# Tuning a minibinder for a DUF2282 protein

The target is a DUF2282 domain-containing protein from a Gammaproteobacteria bacterium.

Target sequence: MTRKHWLPGLCLVLMSAAVGDDEPVGACTYVQENMFAGPFDVCQAPVTEAACTELGQTDDNHDASFAEGAECNAERETVGICDLGDSKQHYYTGDAFALEIGCGFQGGEWIASEGDEAEE

Starting binder sequence: QSLASFYKYQREIFEGIAEFLKKNGKGVSTEKIIEEVFKELGLNQLPPKNRELLRRLARRIVKELRNQ

Co-folded model of the target and the binder:
Amino acid sequence: MTRKHWLPGLCLVLMSAAVGDDEPVGACTYVQENMFAGPFDVCQAPVTEAACTELGQTDDNHDASFAEGAECNAERETVGICDLGDSKQHYYTGDAFALEIGCGFQGGEWIASEGDEAEE
Amino acid sequence: QSLASFYKYQREIFEGIAEFLKKNGKGVSTEKIIEEVFKELGLNQLPPKNRELLRRLARRIVKELRNQ
Repeated sequence: MTRKHWLPGLCLVLMSAAVGDDEPVGACTYVQENMFAGPFDVCQAPVTEAACTELGQTDDNHDASFAEGAECNAERETVGICDLGDSKQHYYTGDAFALEIGCGFQGGEWIASEGDEAEE
Repeated sequence: QSLASFYKYQREIFEGIAEFLKKNGKGVSTEKIIEEVFKELGLNQLPPKNRELLRRLARRIVKELRNQ
């Protein structure tokens, strides 16, 4: 659905309208604050740009950066992944114990990094 | 529940346990500390899964604060 707010003309508006309803998805990188271990580097994908903006404005998250069409870097080592079903949160830093608990709190499934073990 | 609400509870639990230990000393069991803090914060009203996750977190916090 497109509103012709700016253009009395025809062609440019139609091109925009033809593309406009599906939001592209990509990777969202952001920082989660945590009082114990400091900030965590996170990549969440697939998400829309609107969802990425909201992630960066929610509570203590900040520095959200959206990369359209991207996936999270599979070569970068994670401390774990929280699988939310429709997207995955890749945690590159942080305390795996606390992140696993937070993942469960969101209703996600925690995928531990190979070689990581929960502390006692 | 959202991850943001989890971090809010984490902060409240940390502060509640720290205050409890300051007022009551270290002679109280971990489970009693958690029971009283959760009662004060109203956390026993949460869904059982979320409550148990927060109790796991609280046990870690008690351990950390006692080791300071």

All structures and binding effects here are model predictions, and experiments might show something different.

## 1. Glutamine in place of Leu3

How does glutamine in place of the binder's Leu3 affect affinity? Predicted affinity increases over the starting design. Leu3, in helix 1, rests against the target's Gly102 and Gln106. Glutamine keeps the Gln106 contact and adds hydrogen bonds to target Tyr30 and Asn61, so its amide probably suits this polar spot better than a hydrocarbon. This design becomes the reference, the best so far and the base for further mutations.

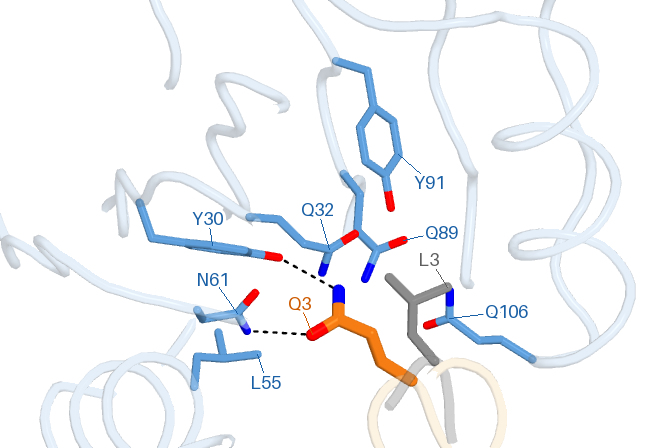
Binder Leu3 (gray) and its glutamine replacement (orange), with target residues in blue, including Tyr30, Asn61 and Gln106. The close-ups each come from a single predicted structure, whose polar contacts are dashed; the text follows the consensus of the predictions, so the two can differ.

## 2. Mutations at Gln1, Ser2 and Asn50

Does the binder benefit from glutamate in place of Gln1, aspartate in place of Ser2 and valine in place of Asn50? No, they are a large predicted liability. All three original residues lie at or near the target's Phe105, and the mutant cannot be placed reliably on the target. Negative charge beside that ring may be unwelcome, but no mutation can be singled out. The reference stays.

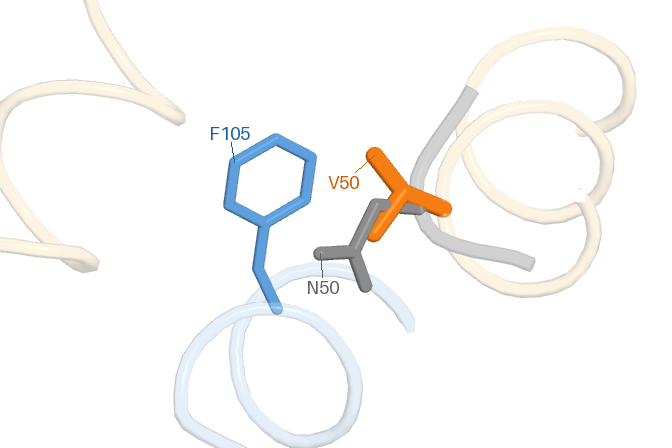
Valine in place of binder Asn50, with target Phe105.

## 3. Mutations at Gln3, Leu57 and Arg60

In the binder, are aspartate in place of Gln3, isoleucine in place of Leu57 and proline in place of Arg60 enhancing, neutral or detrimental? They are predicted to be strongly detrimental, and are dropped. In the reference, Gln3 supplies hydrogen bonds, Leu57 touches target Ile101, and Arg60 forms a salt bridge with target Asp95. The mutant has no dependable binding mode. Proline could disrupt helix 3, though the other mutations may contribute.

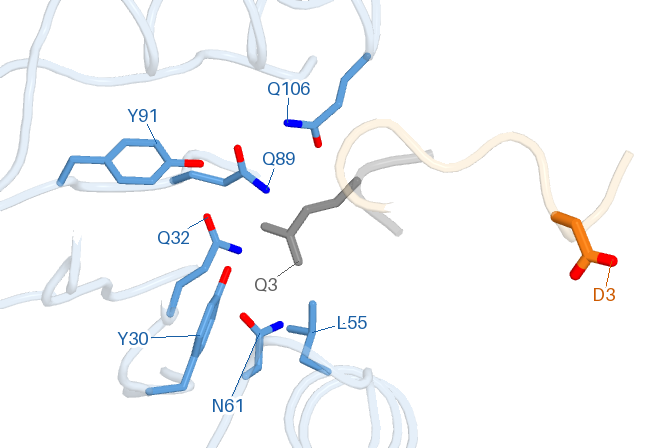
Aspartate in place of binder Gln3, overlaid on the reference pose, with target residues including Tyr30, Asn61 and Gln106.

## 4. Leucine in place of Tyr7

What does leucine in place of the binder's Tyr7 do to affinity? Computed affinity rises. The helix 1 tyrosine lies against the target's Gln32 and hydrogen-bonds to it. Leucine gives up that bond but still touches Gln32 and also meets target Asp60. A compact fit seems to matter more here than the hydrogen bond. Leu7 joins Gln3 in the reference.

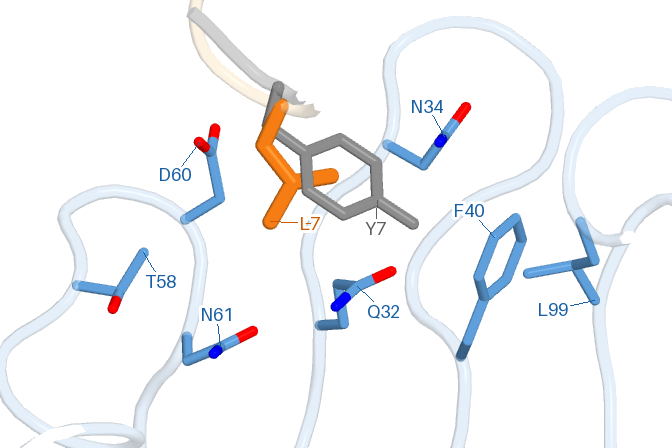
Leucine in place of binder Tyr7, with target residues including Gln32 and Asp60.

## 5. Glutamine in place of Leu7

Is there any gain from glutamine in place of the binder's Leu7? None, as modelled binding weakens. Glutamine touches target Asp60 but no longer Gln32, which now hydrogen-bonds to binder Gln3. Binder Leu57 also loses contact with target Phe36. Despite its polar neighbors, position 7 appears to prefer an aliphatic side chain, and leucine stays.

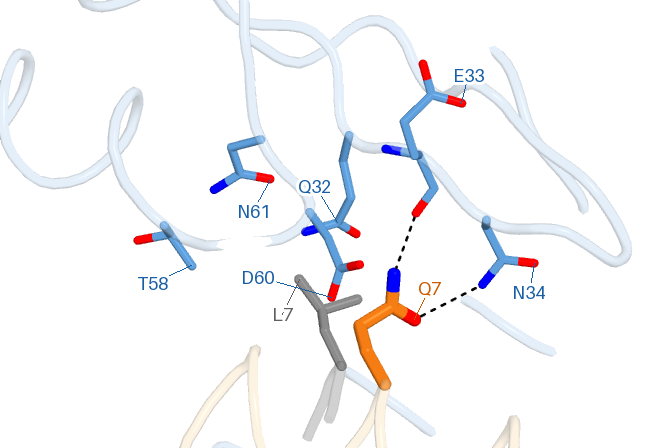
Glutamine in place of binder Leu7, with target residues including Gln32, Asn34 and Asp60.

## 6. Mutations at Ala4, Leu7 and Tyr9

Do asparagine in place of Ala4, tyrosine in place of Leu7 and leucine in place of Tyr9 help the binder, harm it or neither? The prediction is substantial harm. Along helix 1, Asn4 meets target Thr58, Tyr7 regains its bond to target Gln32, and Leu9 still touches target Phe105. However, binder Gln3 loses its hydrogen bonds to the target's Tyr30 and Asn61, and binder Gln1 leaves Phe105. Those losses may explain the result. Tyr7 coexists with the Gln3 bonds in design 1, so it is unlikely to break them alone. The reference holds.

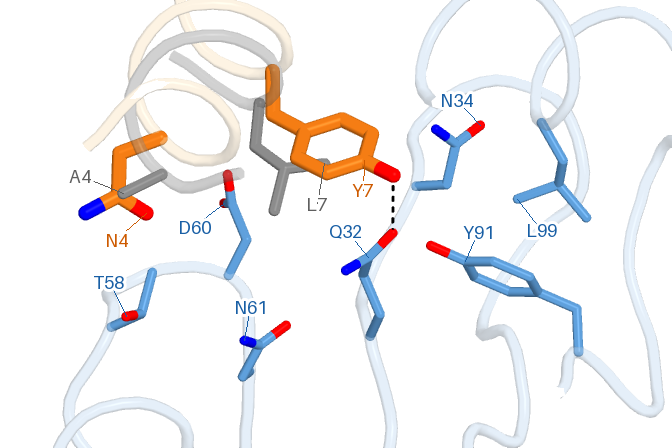
Tyrosine in place of binder Leu7 and asparagine in place of Ala4, with target residues including Gln32 and Thr58.

## 7. Tyrosine in place of Phe14

How does affinity respond to tyrosine in place of the binder's Phe14? There is no discernible predicted effect. Either ring reaches from helix 1 to the target's Met35, and the added hydroxyl appears to contribute little. Phe14 is kept.

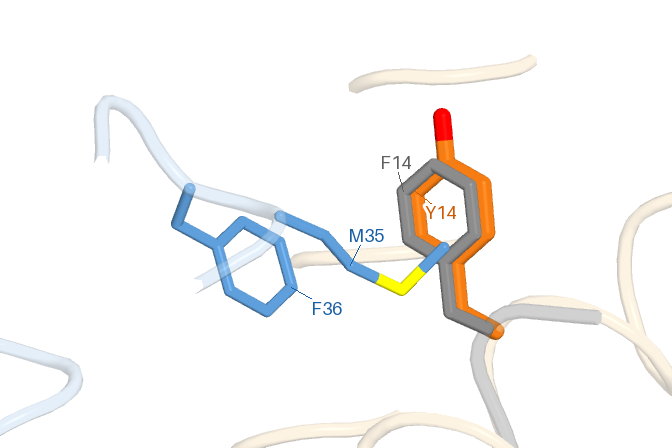
Tyrosine in place of binder Phe14, with target Met35 and Phe36.

## 8. Threonine in place of Ser2

Any benefit from threonine in place of the binder's Ser2? Neither benefit nor harm is predicted. Both small residues only graze the target's Phe105 and Gln106 from the binder's opening loop, so the extra methyl probably has little to do. Ser2 stays.

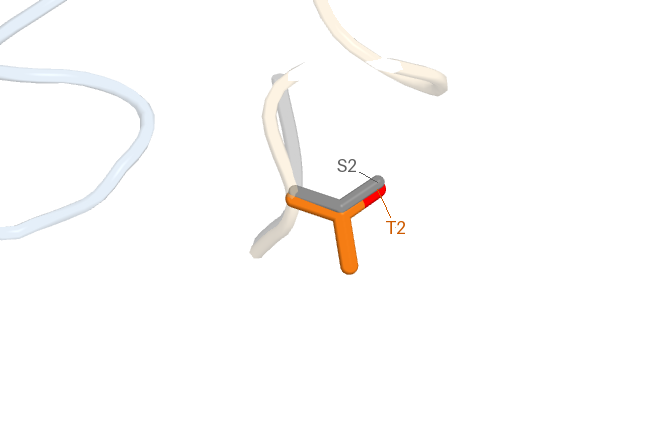
Threonine in place of binder Ser2, with no target residue close enough to draw.

## 9. Mutations at Glu15, Leu57 and Arg60

Are isoleucine in place of Glu15, methionine in place of Leu57 and lysine in place of Arg60 favorable, neutral or detrimental for the binder? They are computed to be detrimental. Position 15 loses its faint contact with target Met35. Met57 keeps target Ile101 but trades Phe36 for Ala98, while Lys60 preserves the salt bridge to target Asp95. Leaving the Phe36 ring could be costly, but the mutations cannot be separated. None is kept.

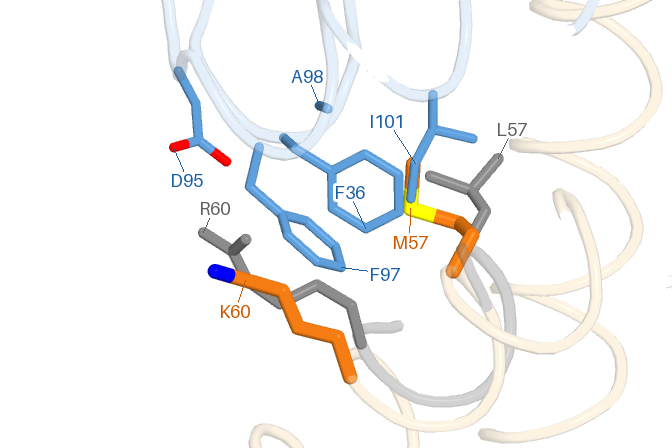
Methionine in place of binder Leu57 and lysine in place of Arg60, with target residues including Phe36, Asp95 and Ile101.

## 10. Arginine in place of Lys63

What is the effect of arginine in place of the binder's Lys63? Predicted affinity is about the same. The swap preserves a positive charge on helix 3, and neither side chain makes lasting contact with the target. The reference keeps lysine.

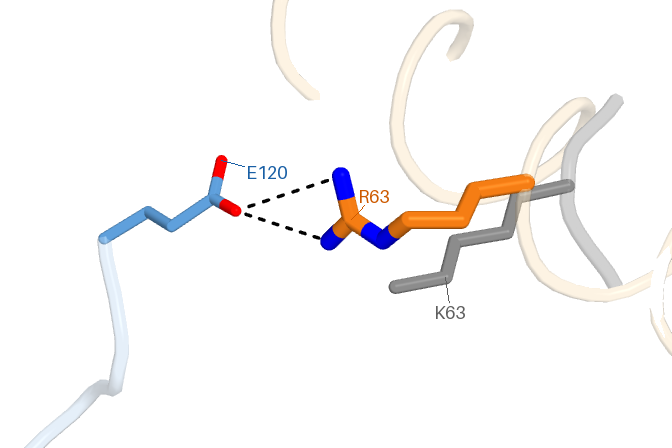
Arginine in place of binder Lys63, with target Glu120.

## 11. Proline in place of Phe6

Does proline in place of the binder's Phe6 offer any advantage? No, it is a severe predicted liability. Phe6 covers the target's Ile101, Gly102 and Phe105, and with proline no trustworthy complex emerges. Proline removes the aromatic ring and lacks the backbone NH a helix uses, so packing and helix 1 may both suffer. Phe6 stays.

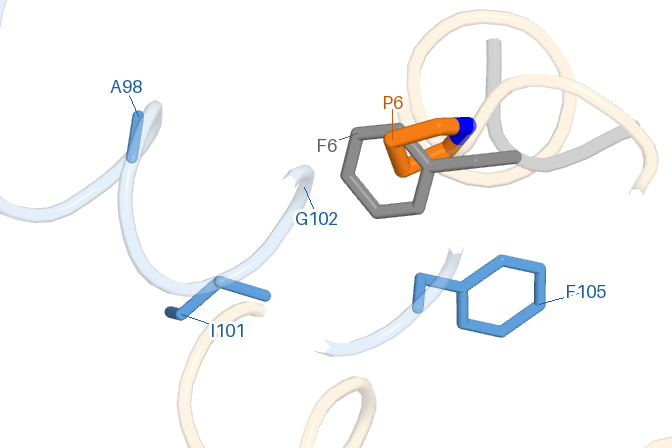
Proline in place of binder Phe6, with target Ala98, Ile101, Gly102 and Phe105.

## 12. Leucine in place of Phe6

Is leucine in place of the binder's Phe6 enhancing, neutral or detrimental? It is strongly detrimental to modelled binding. Leucine still touches the target's Gly102 and Phe105 but no longer reaches Ile101. Since leucine is hydrophobic and comfortable in helices, the loss suggests that this site needs the ring's size and flat shape. The reference is unchanged.

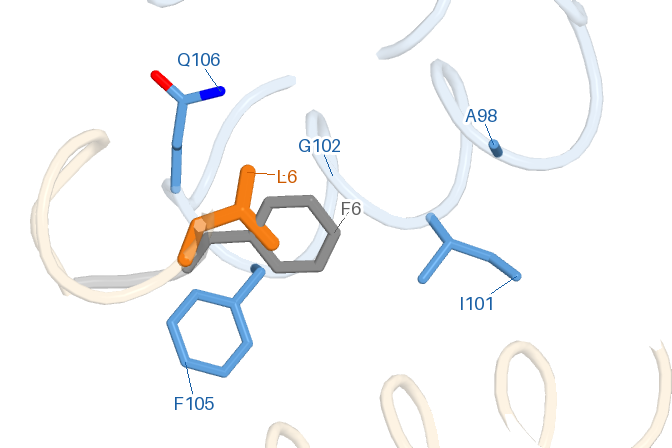
Leucine in place of binder Phe6, with target residues including Ile101, Gly102 and Phe105.

## 13. Tyrosine in place of Arg56

What happens to affinity with tyrosine in place of the binder's Arg56? It is predicted to decrease. Arginine leans from helix 3 onto the target's Ile101, while tyrosine touches both Ile101 and Phe97. These contacts do not explain the decline, and Arg56 is retained.

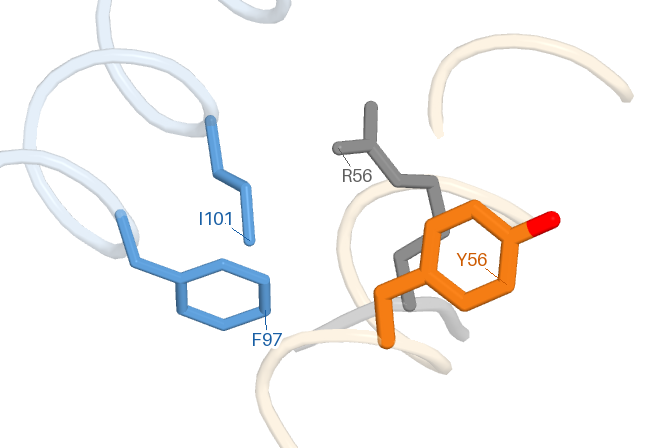
Tyrosine in place of binder Arg56, with target Phe97 and Ile101.

## 14. Mutations at Tyr9, Ile61 and Glu64

Does the binder gain from alanine in place of Tyr9, methionine in place of Ile61 and tyrosine in place of Glu64? Yes, there is a predicted benefit. Ala9 gives up contact with target Phe105, while positions 61 and 64 in helix 3 stay against target Phe36. Binder Gln10 and Leu57 gain contacts with target Met35 and Ala98, respectively. Flexible methionine and aromatic tyrosine may suit the Phe36 ring better than a branched chain and an acid, though no single mutation can take the credit. All three enter the reference.

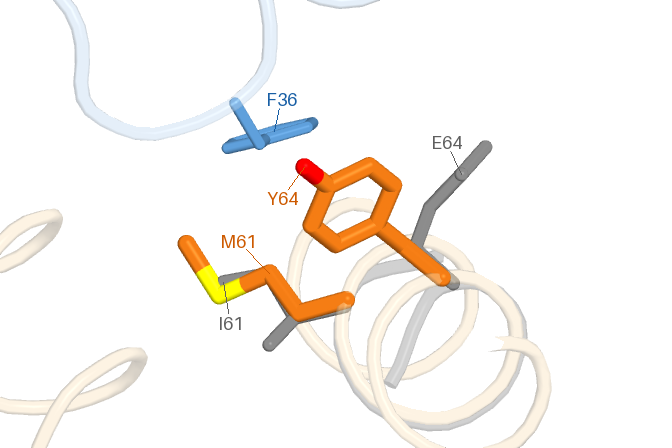
Methionine in place of binder Ile61 and tyrosine in place of Glu64, with target Phe36.

## 15. Phenylalanine in place of Ser2

Is phenylalanine in place of the binder's Ser2 helpful, neutral or harmful? It is predicted to be very harmful. Serine only brushes the target's Phe105 and Gln106, yet with phenylalanine the binder's placement becomes uncertain. Given that threonine is tolerated, bulk may be the problem. Serine remains.

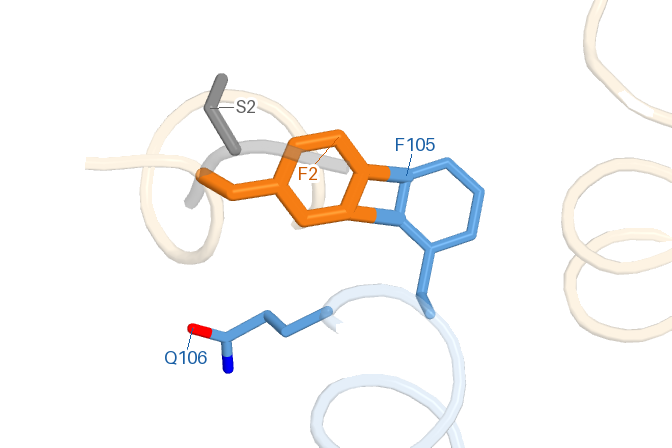
Phenylalanine in place of binder Ser2, with target Phe105 and Gln106.

## 16. Mutations at Ser2, Ser5 and Leu57

How do glutamine in place of Ser2, isoleucine in place of Ser5 and methionine in place of Leu57 affect the binder's affinity? Computed affinity falls. Where the serines hardly reach the target, Gln2 and Ile5 settle against its Gln106 and Phe105. Met57 keeps leucine's partners, but binder Gln10 loses target Met35. The added contacts bring no net gain, and the cause is unclear. The reference stands.

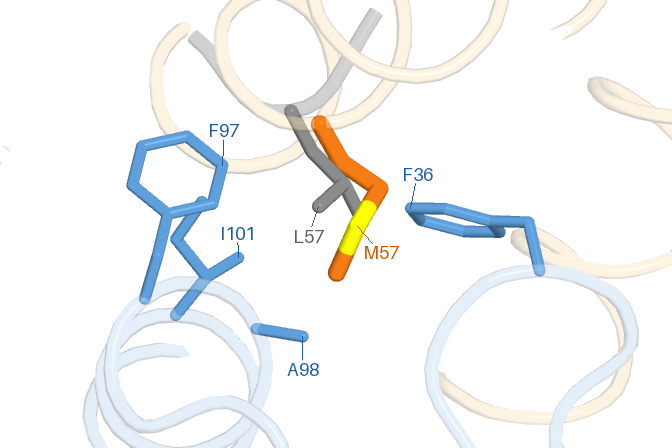
Methionine in place of binder Leu57, with target Phe36, Phe97, Ala98 and Ile101.

## What this target wants

Design 14 is the best overall and is predicted to bind far better than the start. It carries Gln3, Leu7, Ala9, Met61 and Tyr64.

Final binder sequence: QSQASFLKAQREIFEGIAEFLKKNGKGVSTEKIIEEVFKELGLNQLPPKNRELLRRLARRMVKYLRNQ

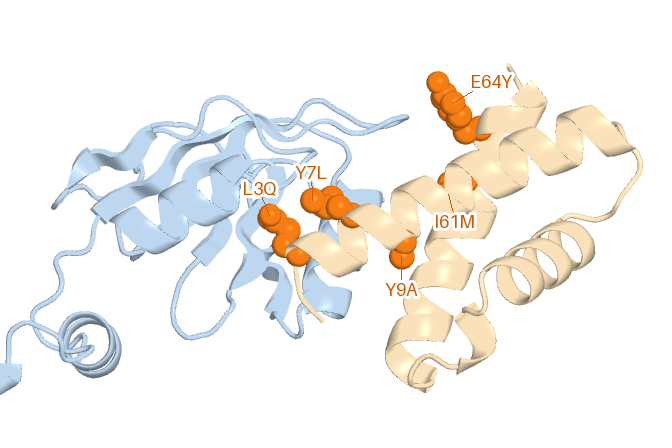
The final complex, with the target pale blue, the binder pale orange and side chains that differ from the start as orange spheres.

The predictions favor a binder that covers two hydrophobic patches. On the target helix bearing Ile101 and Phe105, that means an aromatic ring at binder position 6, supported by Asn50, Leu53, Leu54 and Arg56. On the target loop bearing Met35 and Phe36, it means an aromatic residue at binder position 14, along with Leu57, Met61 and Tyr64, although the evidence for those last three comes only from combined mutations.

Around these patches, the predictions favor glutamine at binder position 3, hydrogen-bonded to target Tyr30 and Asn61, and leucine over tyrosine or glutamine at position 7. The best model also has a hydrogen bond from binder Gln10 to target Asn34, and salt bridges from binder Arg11 and Arg60 to target Asp60 and Asp95, respectively.

In the binder, the predictions argue against proline in the contact helices, a smaller side chain at position 6, bulk at position 2 and tyrosine at position 56. They favor side chains matched to their sites over those that simply touch more of the target.